Researcher: The target is 2-amino-4-hydroxy-6-hydroxymethyldihydropteridine pyrophosphokinase from Dysgonomonas: MNVYLQTVMNTFIISMGSNENRAANMSRCRYLLSKDYPEVVFSEMINTEPYGETYHSDFYNQLALINSEDSELIVAEKLKRIESEIGRRSEEKSQGIIKIDVDLLVVNGKIIKSEDFERPYISSLFDNLNKKG

The starting binder is this nanobody: QVQLVESGGGLVQVGGSLRLSCVVSGSDFSSSIAGWYRQAPGKRREMVADIFSDGSTNYAGSVKGRFTISRDNAKKTSYLQMNNVKPEDTGVYYCRLLDDSIYWGQGTQVTVSS

Here is the predicted structure of the unmutated complex.
């Protein structure tokens, strides 16, 4: 029997944001993500104003690039675990508090969250990430 | 420009010791997480040890009790002391710095001979 396994590598761009204890929470997010995906590449981190919502505090925002055999579903599950470990709570969001928000933005070049992608800072972070990656 | 330069790799006999060093420039090293990772041929890069800005550490189970990570913030240097090395410790060792971004050194080869 011929067992040639075709490795399928997926490319993911992940959006990270925080407006509460921002430096510490973003640092924890980068650490946890780098444990799951040691070869992750991060864009620069920027300060942004709240966009279109009732949020009252500025954010730090950053993108991450990973390549992995993990499926989109597995990556999404790991991102949810990172949010839970950092302690994000649903009630805090209604009060404008985002300890951490870590989501899939692009999968294999396909934009998953077009509304997030239209935010003014995204193109700058994408350019920065491409220079690194 | 952040740069990480590893040194101290080479050939070591089973049961022997080796000390790796990583000198960092272009960064405020003291507030960052410093680490050592390794990659054997055909395997994914794996964590060996991390040392946090407060001095606390985290080790892979396979090296706990044999390897020690440390840092000297004045010299912007992290160290990996490798004791009682085993054949499975063979690989390319990369220093890593994690702050707002992640930075890697070029890697240094460690080969454990029997």
């Amino acid at each position: 029997m011929n067992v040639y396994l075709q490795t399928v590598m997926n490319t993911f761009i992940i959006s990270m944001g925080s407006n509460e204890n921002r430096a510490a929470n973003m640092s924890r997010c980068r650490y946890l993500l780098s444990k799951d995906y040691p070869e992750v590449v991060f864009s620069e981190m920027i300060n942004t104003e709240p966009y279109g919502e009732t949020y009252h505090s500025d954010f730090y925002n950053q993108l991450a690039l990973i390549n992995s055999e993990d499926s989109e579903l597995i990556v999404a599950e790991k991102l949810k675990r990172i949010e839970s470990e950092i302690g994000r709570r649903s009630e805090e969001k209604s009060q404008g508090i985002i300890k951490i928000d870590v989501d899939l933005l692009v999968v294999n070049g396909k934009i998953i969250k077009s509304e997030d992608f239209e935010r003014p800072y995204i193109s700058s972070l994408f350019d920065n990430l491409n220079k690194k990656g | 420009q952040v740069q990480l330069v590893e040194s101290g790799g080479g050939l070591v006999q089973v049961g022997g010791s080796l000390r790796l060093s990583c000198v960092v420039s272009g960064s405020d090293f003291s507030s960052s997480i410093a680490g050592w990772y390794r990659q054997a041929p055909g395997k994914r890069r794996e964590m060996v040890a991390d040392i946090f800005s407060d001095g606390s550490t985290n080790y892979a189970g396979s090296v706990k009790g044999r390897f020690t990570i440390s840092r000297d913030n004045a010299k912007k240097t992290s160290y990996l002391q490798m004791n009682n090395v085993k054949p499975e410790d063979t690989g390319v060792y990369y220093c890593r710095l994690l702050d707002d971004s992640i930075y890697w050194g070029q890697g240094t080869q460690v080969t454990v001979s029997s």

How does it sit on the target?

Modeller: All structures and outcomes here come from computation, and none is a measured affinity. Residues are numbered sequentially along each chain, without an antibody scheme.

The target's Y31, on a helix, is surrounded by the binder's I33 in CDR1, D50, F52 and N58 in CDR2, and L98 in CDR3. Of these, D50 and N58 hydrogen-bond to it. CDR3 also reaches the target's helical R30, S34 and K132, loop residues V40 and F42, and strand residue Q62. In the binder's framework, Y37 and W104 rest against the target's P38, while R44 and R45 form salt bridges with the target's E69 and E39, respectively.

Researcher: The first round makes D99N and D100V in CDR3. What happens?

Modeller: The modelled interface improves, and this becomes the running best. The binder's N99 keeps the backbone hydrogen bond that D99 makes to the target's R30. At binder position 100, a salt bridge with R30 gives way to valine packing against it, and the backbone hydrogen bond to the target's Q62 stays. Arginine's hydrocarbon stem may suit a nonpolar neighbour, but neither substitution can be credited alone.

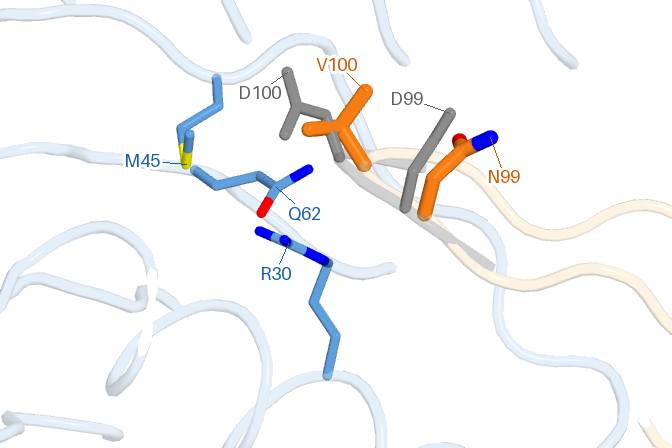
D99N and D100V with target residues R30, M45 and Q62, showing old side chains in gray, new ones in orange and the target's in blue. Dashes in these pictures mark polar contacts in a single prediction; a bond that most other predictions lack is treated as absent in the text.

Researcher: What about F52L in CDR2 with V100L in CDR3?

Modeller: The pair is predicted to be harmless but brings no gain, so the running best stays. The binder's L52 lies against the target's Y31, as phenylalanine does. Its L100 keeps the backbone bond to the target's Q62 and leans on M45 instead of R30. Both positions seem to accept leucine, although opposing effects could be cancelling.

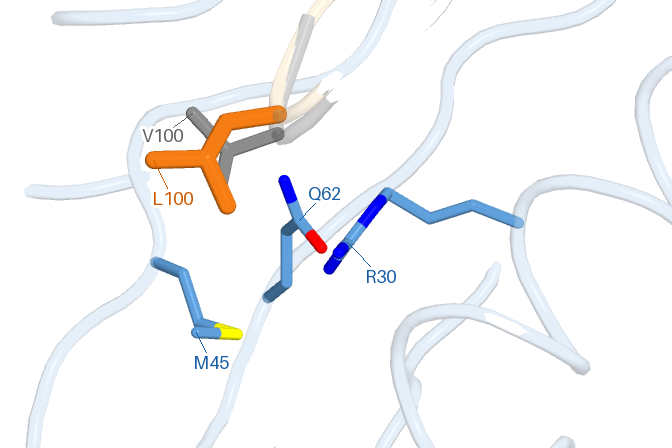
V100L with target residues R30, M45 and Q62.

Researcher: How does L98W in CDR3 fare?

Modeller: The modelled interface deteriorates sharply, and leucine stays. In the running best, the binder's L98 nestles among the target's R30, Y31 and F42. With tryptophan, the nanobody has no reliable placement. The double ring is plausibly too large for that space.

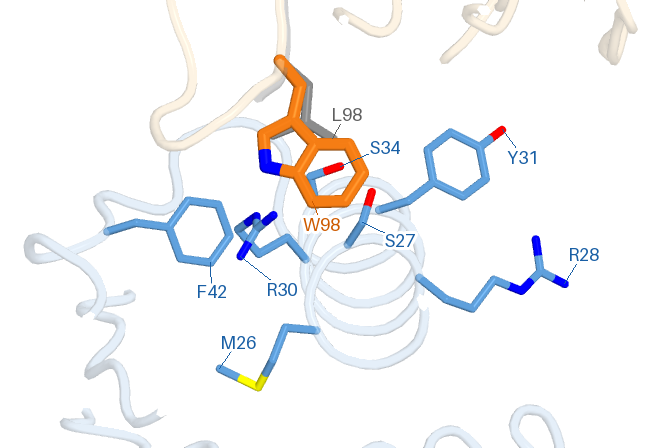
L98W laid onto the earlier design's pose, with target residues M26, S27, R28, R30, Y31, S34 and F42.

Researcher: And N58Y in CDR2 together with S101I in CDR3?

Modeller: That combination is expected to hurt and is dropped. The binder's N58 hydrogen-bonds to the target's Y31, and its S101 to the target's K132. Isoleucine has no side-chain group for such a bond, and tyrosine is much bulkier than asparagine. Either could matter, but the variant's pose is too uncertain to tell.

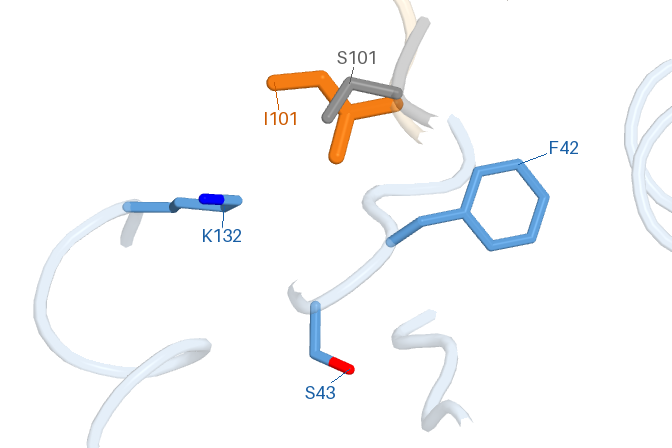
S101I with target residues F42, S43 and K132.

Researcher: This round pairs D50N in CDR2 with I102D in CDR3. What is the result?

Modeller: It is computed to be strongly unfavorable, and neither substitution is kept. Beforehand, the binder's D50 touches and hydrogen-bonds to the target's Y31, while its I102 covers the target's V40 and F42. Afterwards no dependable pose emerges. Burying a charge beside those nonpolar residues may be costly, or an amide may be a poorer partner for the tyrosine.

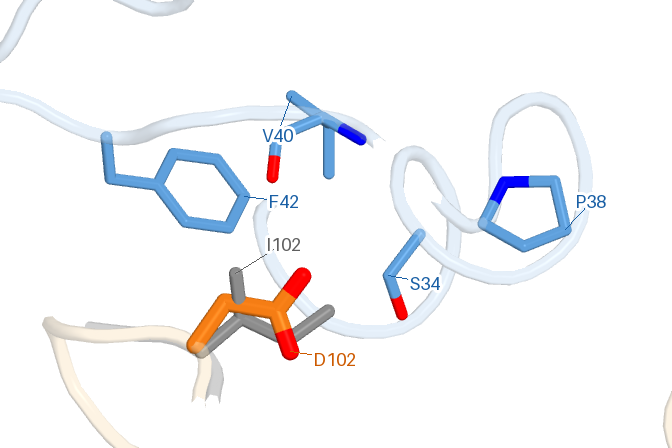
I102D laid onto the earlier design's pose, with target residues S34, P38, V40 and F42.

Researcher: What do N58S in CDR2 and V100A in CDR3 do?

Modeller: They are predicted to be harmful, leaving the running best unchanged. Both shorten a side chain in contact with the target: the binder's N58 bonds to Y31, and its V100 rests on R30. Serine and alanine might fall short of those partners, though the variant cannot be placed well enough to confirm it.

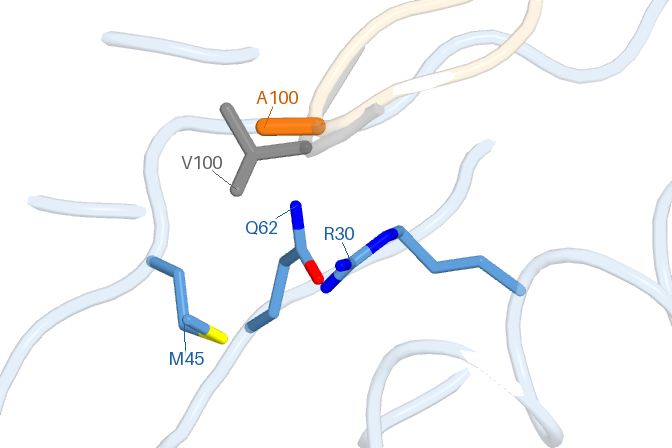
V100A with target residues R30, M45 and Q62.

Researcher: What about N99L alone, in CDR3?

Modeller: The modelled interface holds about level, so asparagine stays. Either residue makes the same backbone hydrogen bond to the target's R30. A contact through the main chain probably explains why such different side chains serve equally.

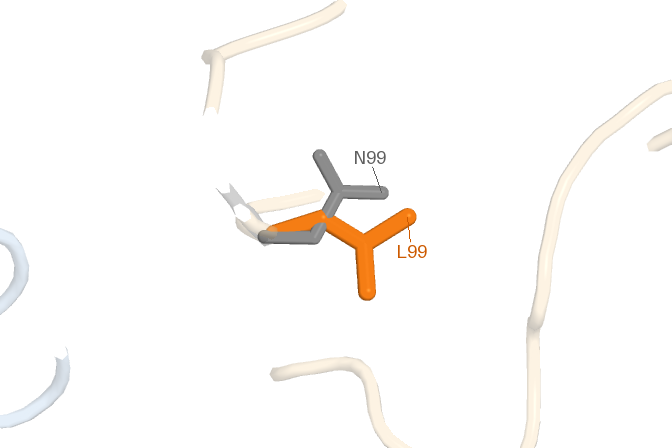
N99L, with no target residue close enough to be drawn.

Researcher: And D50P in CDR2?

Modeller: This is expected to hurt badly and is set aside. Proline cannot reproduce the hydrogen bond from the binder's D50 to the target's Y31, and its ring restricts the backbone. With no trustworthy pose for the variant, the lost bond and a distorted CDR2 both remain possible causes.

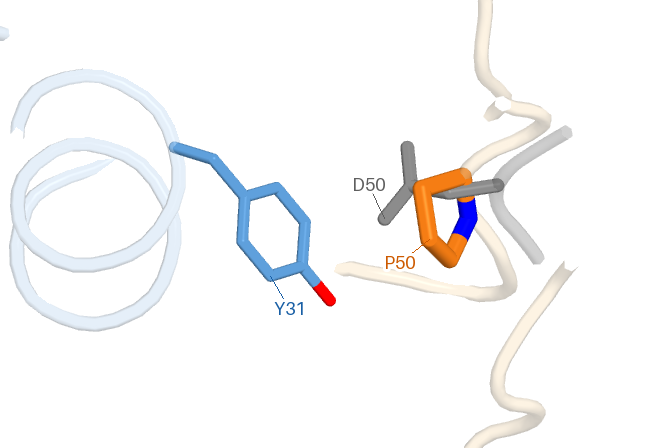
D50P with target residue Y31.

Researcher: How does N58D in CDR2 turn out?

Modeller: The modelled interface improves greatly, and D58 joins N99 and V100 in the running best. Aspartate preserves asparagine's hydrogen bond to the target's Y31 and adds a salt bridge with K35, one turn along the same helix. The two side chains are nearly the same shape, so the charge pairing is the likely source of the gain.

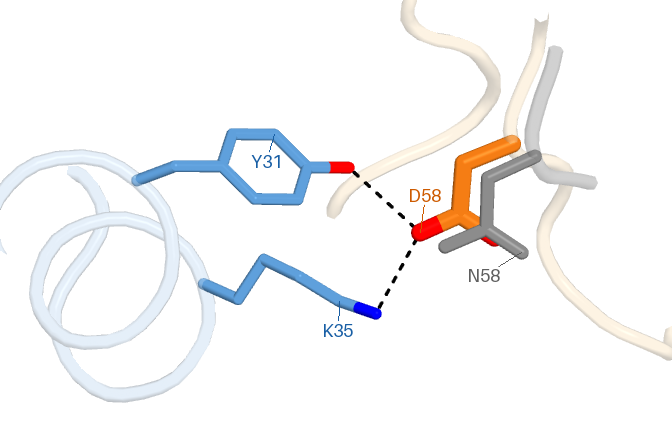
N58D with target residues Y31 and K35.

Researcher: What follows from F52S in CDR2?

Modeller: It is predicted to be very harmful, so phenylalanine is retained. The binder's F52 lies against the target's Y31, whereas serine finds no lasting contact. The pose also shifts, and the binder's D50 loses its hydrogen bond to Y31. Bulk at position 52 seems to help hold the tyrosine in line with its polar partners.

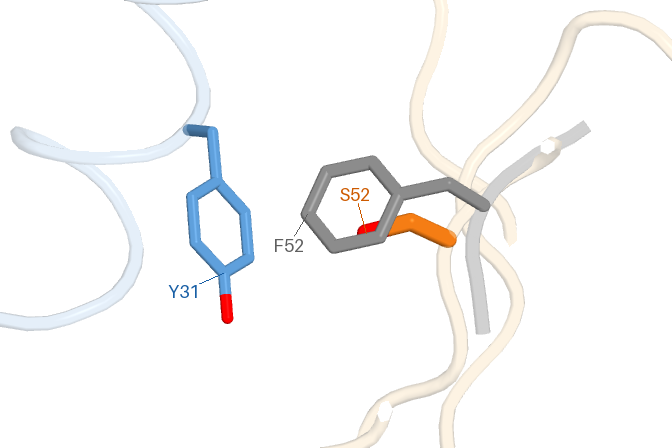
F52S with target residue Y31.

Researcher: And F52I at the same position?

Modeller: Isoleucine is computed to be unfavorable, though less so than serine, and is not kept. It only grazes the target's Y31, and the binder's D58 loses its hydrogen bond to that residue. Leucine maintains the packing in the earlier paired round, so shape appears to matter as well as nonpolar character. Isoleucine branches closer to the backbone and may reach the ring less well.

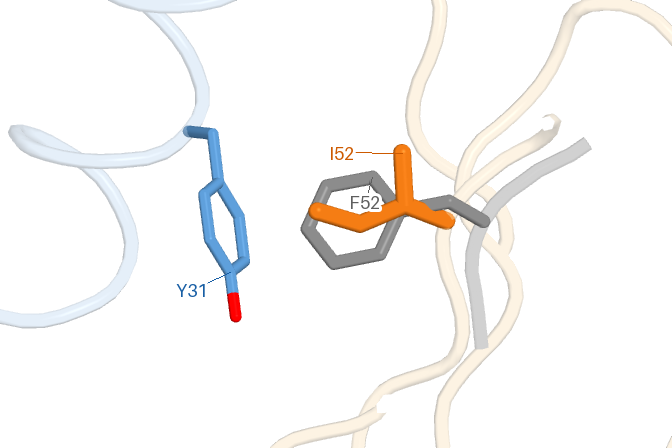
F52I with target residue Y31.

Researcher: What happens with R96S and L98I, both in CDR3?

Modeller: The modelled interface deteriorates severely, and the running best stands. There, the binder's R96 hydrogen-bonds to the target's S34, and its L98 fits against the target's R30, Y31 and F42. The variant has no credible placement. Serine may be too short for the bond, or isoleucine the wrong shape for the space.

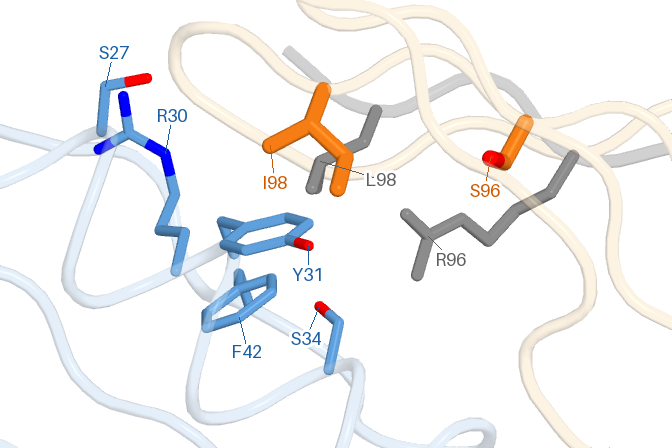
R96S and L98I with target residues S27, R30, Y31, S34 and F42.

Researcher: What if those positions take R96H and L98V?

Modeller: This pair is also computed to be highly unfavorable and is discarded. The pose is again uncertain. Histidine lacks arginine's reach toward the target's S34, and valine offers less surface than leucine to R30, Y31 and F42. Every variant replacing the binder's L98 fares much worse, suggesting a close fit, but the share due to R96 is not isolated.

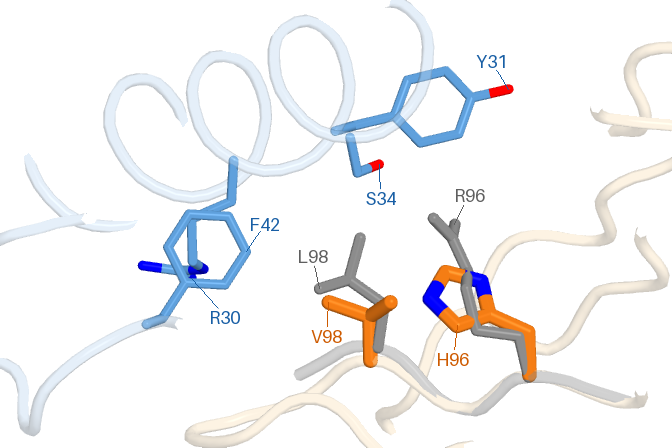
R96H and L98V laid onto the earlier design's pose, with target residues R30, Y31, S34 and F42.

Researcher: How about D58M in CDR2?

Modeller: Methionine is expected to hurt considerably, so aspartate stays. It still touches the target's Y31, but both the hydrogen bond and the salt bridge with K35 disappear. Nonpolar contact apparently cannot replace those polar interactions.

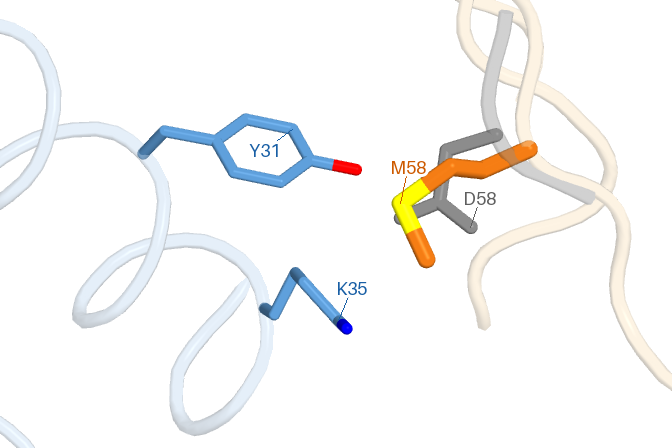
D58M with target residues Y31 and K35.

Researcher: What does I102N in CDR3 do?

Modeller: It is predicted to be helpful and enters the running best. Isoleucine packs against the target's V40 and F42. Asparagine keeps the F42 contact and hydrogen-bonds to the target's backbone at P38 and V40. These bonds seem to outweigh the loss of the salt bridge between the binder's R45 and the target's E39. A neutral amide can donate hydrogen bonds that aspartate cannot, which may bear on the earlier I102D result, though D50N accompanies that substitution.

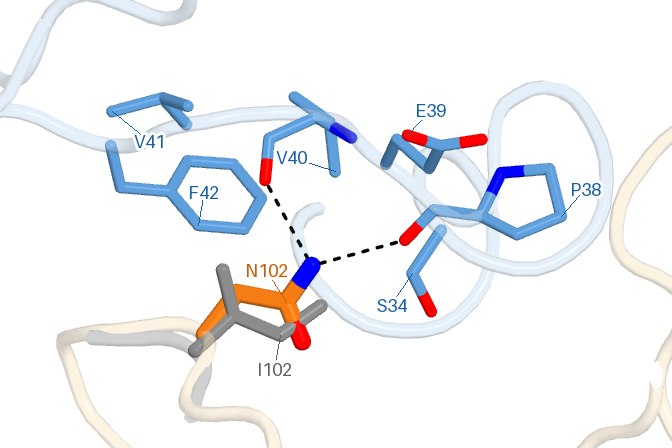
I102N with target residues S34, P38, E39, V40, V41 and F42.

Researcher: Which design is best overall?

Modeller: The one carrying N58D, D99N, D100V and I102N. Its modelled interface is far better than the starting one, and the prediction is moderately confident.

Its sequence is: QVQLVESGGGLVQVGGSLRLSCVVSGSDFSSSIAGWYRQAPGKRREMVADIFSDGSTDYAGSVKGRFTISRDNAKKTSYLQMNNVKPEDTGVYYCRLLNVSNYWGQGTQVTVSS

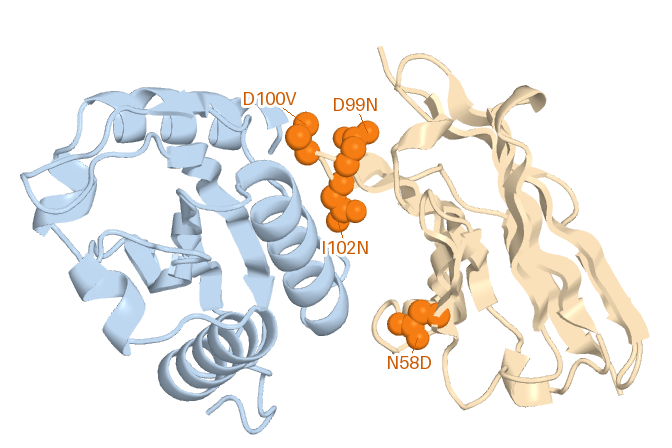
The whole final complex, with the target pale blue, the binder pale orange and side chains that differ from the start as orange spheres.

Researcher: What does this target want from a binder?

Modeller: The predictions favor enclosing the target's Y31 with both polar and nonpolar side chains. On the binder, that means aspartate at 50, aspartate at 58 to reach the target's K35 as well, phenylalanine or perhaps leucine at 52, and leucine at 98.

Elsewhere in CDR3, they favor asparagine at 102 for the target's loop backbone and accept valine or leucine at 100. Position 99 bonds through its backbone and looks permissive. The binder's R96 and S101 are worth retaining, although that evidence comes only from paired substitutions.

The predictions argue against proline at 50, serine or isoleucine at 52, methionine at 58 and tryptophan at 98. Less directly, they discourage tyrosine or serine at 58, isoleucine or valine at 98, alanine at 100 and a negative charge at 102.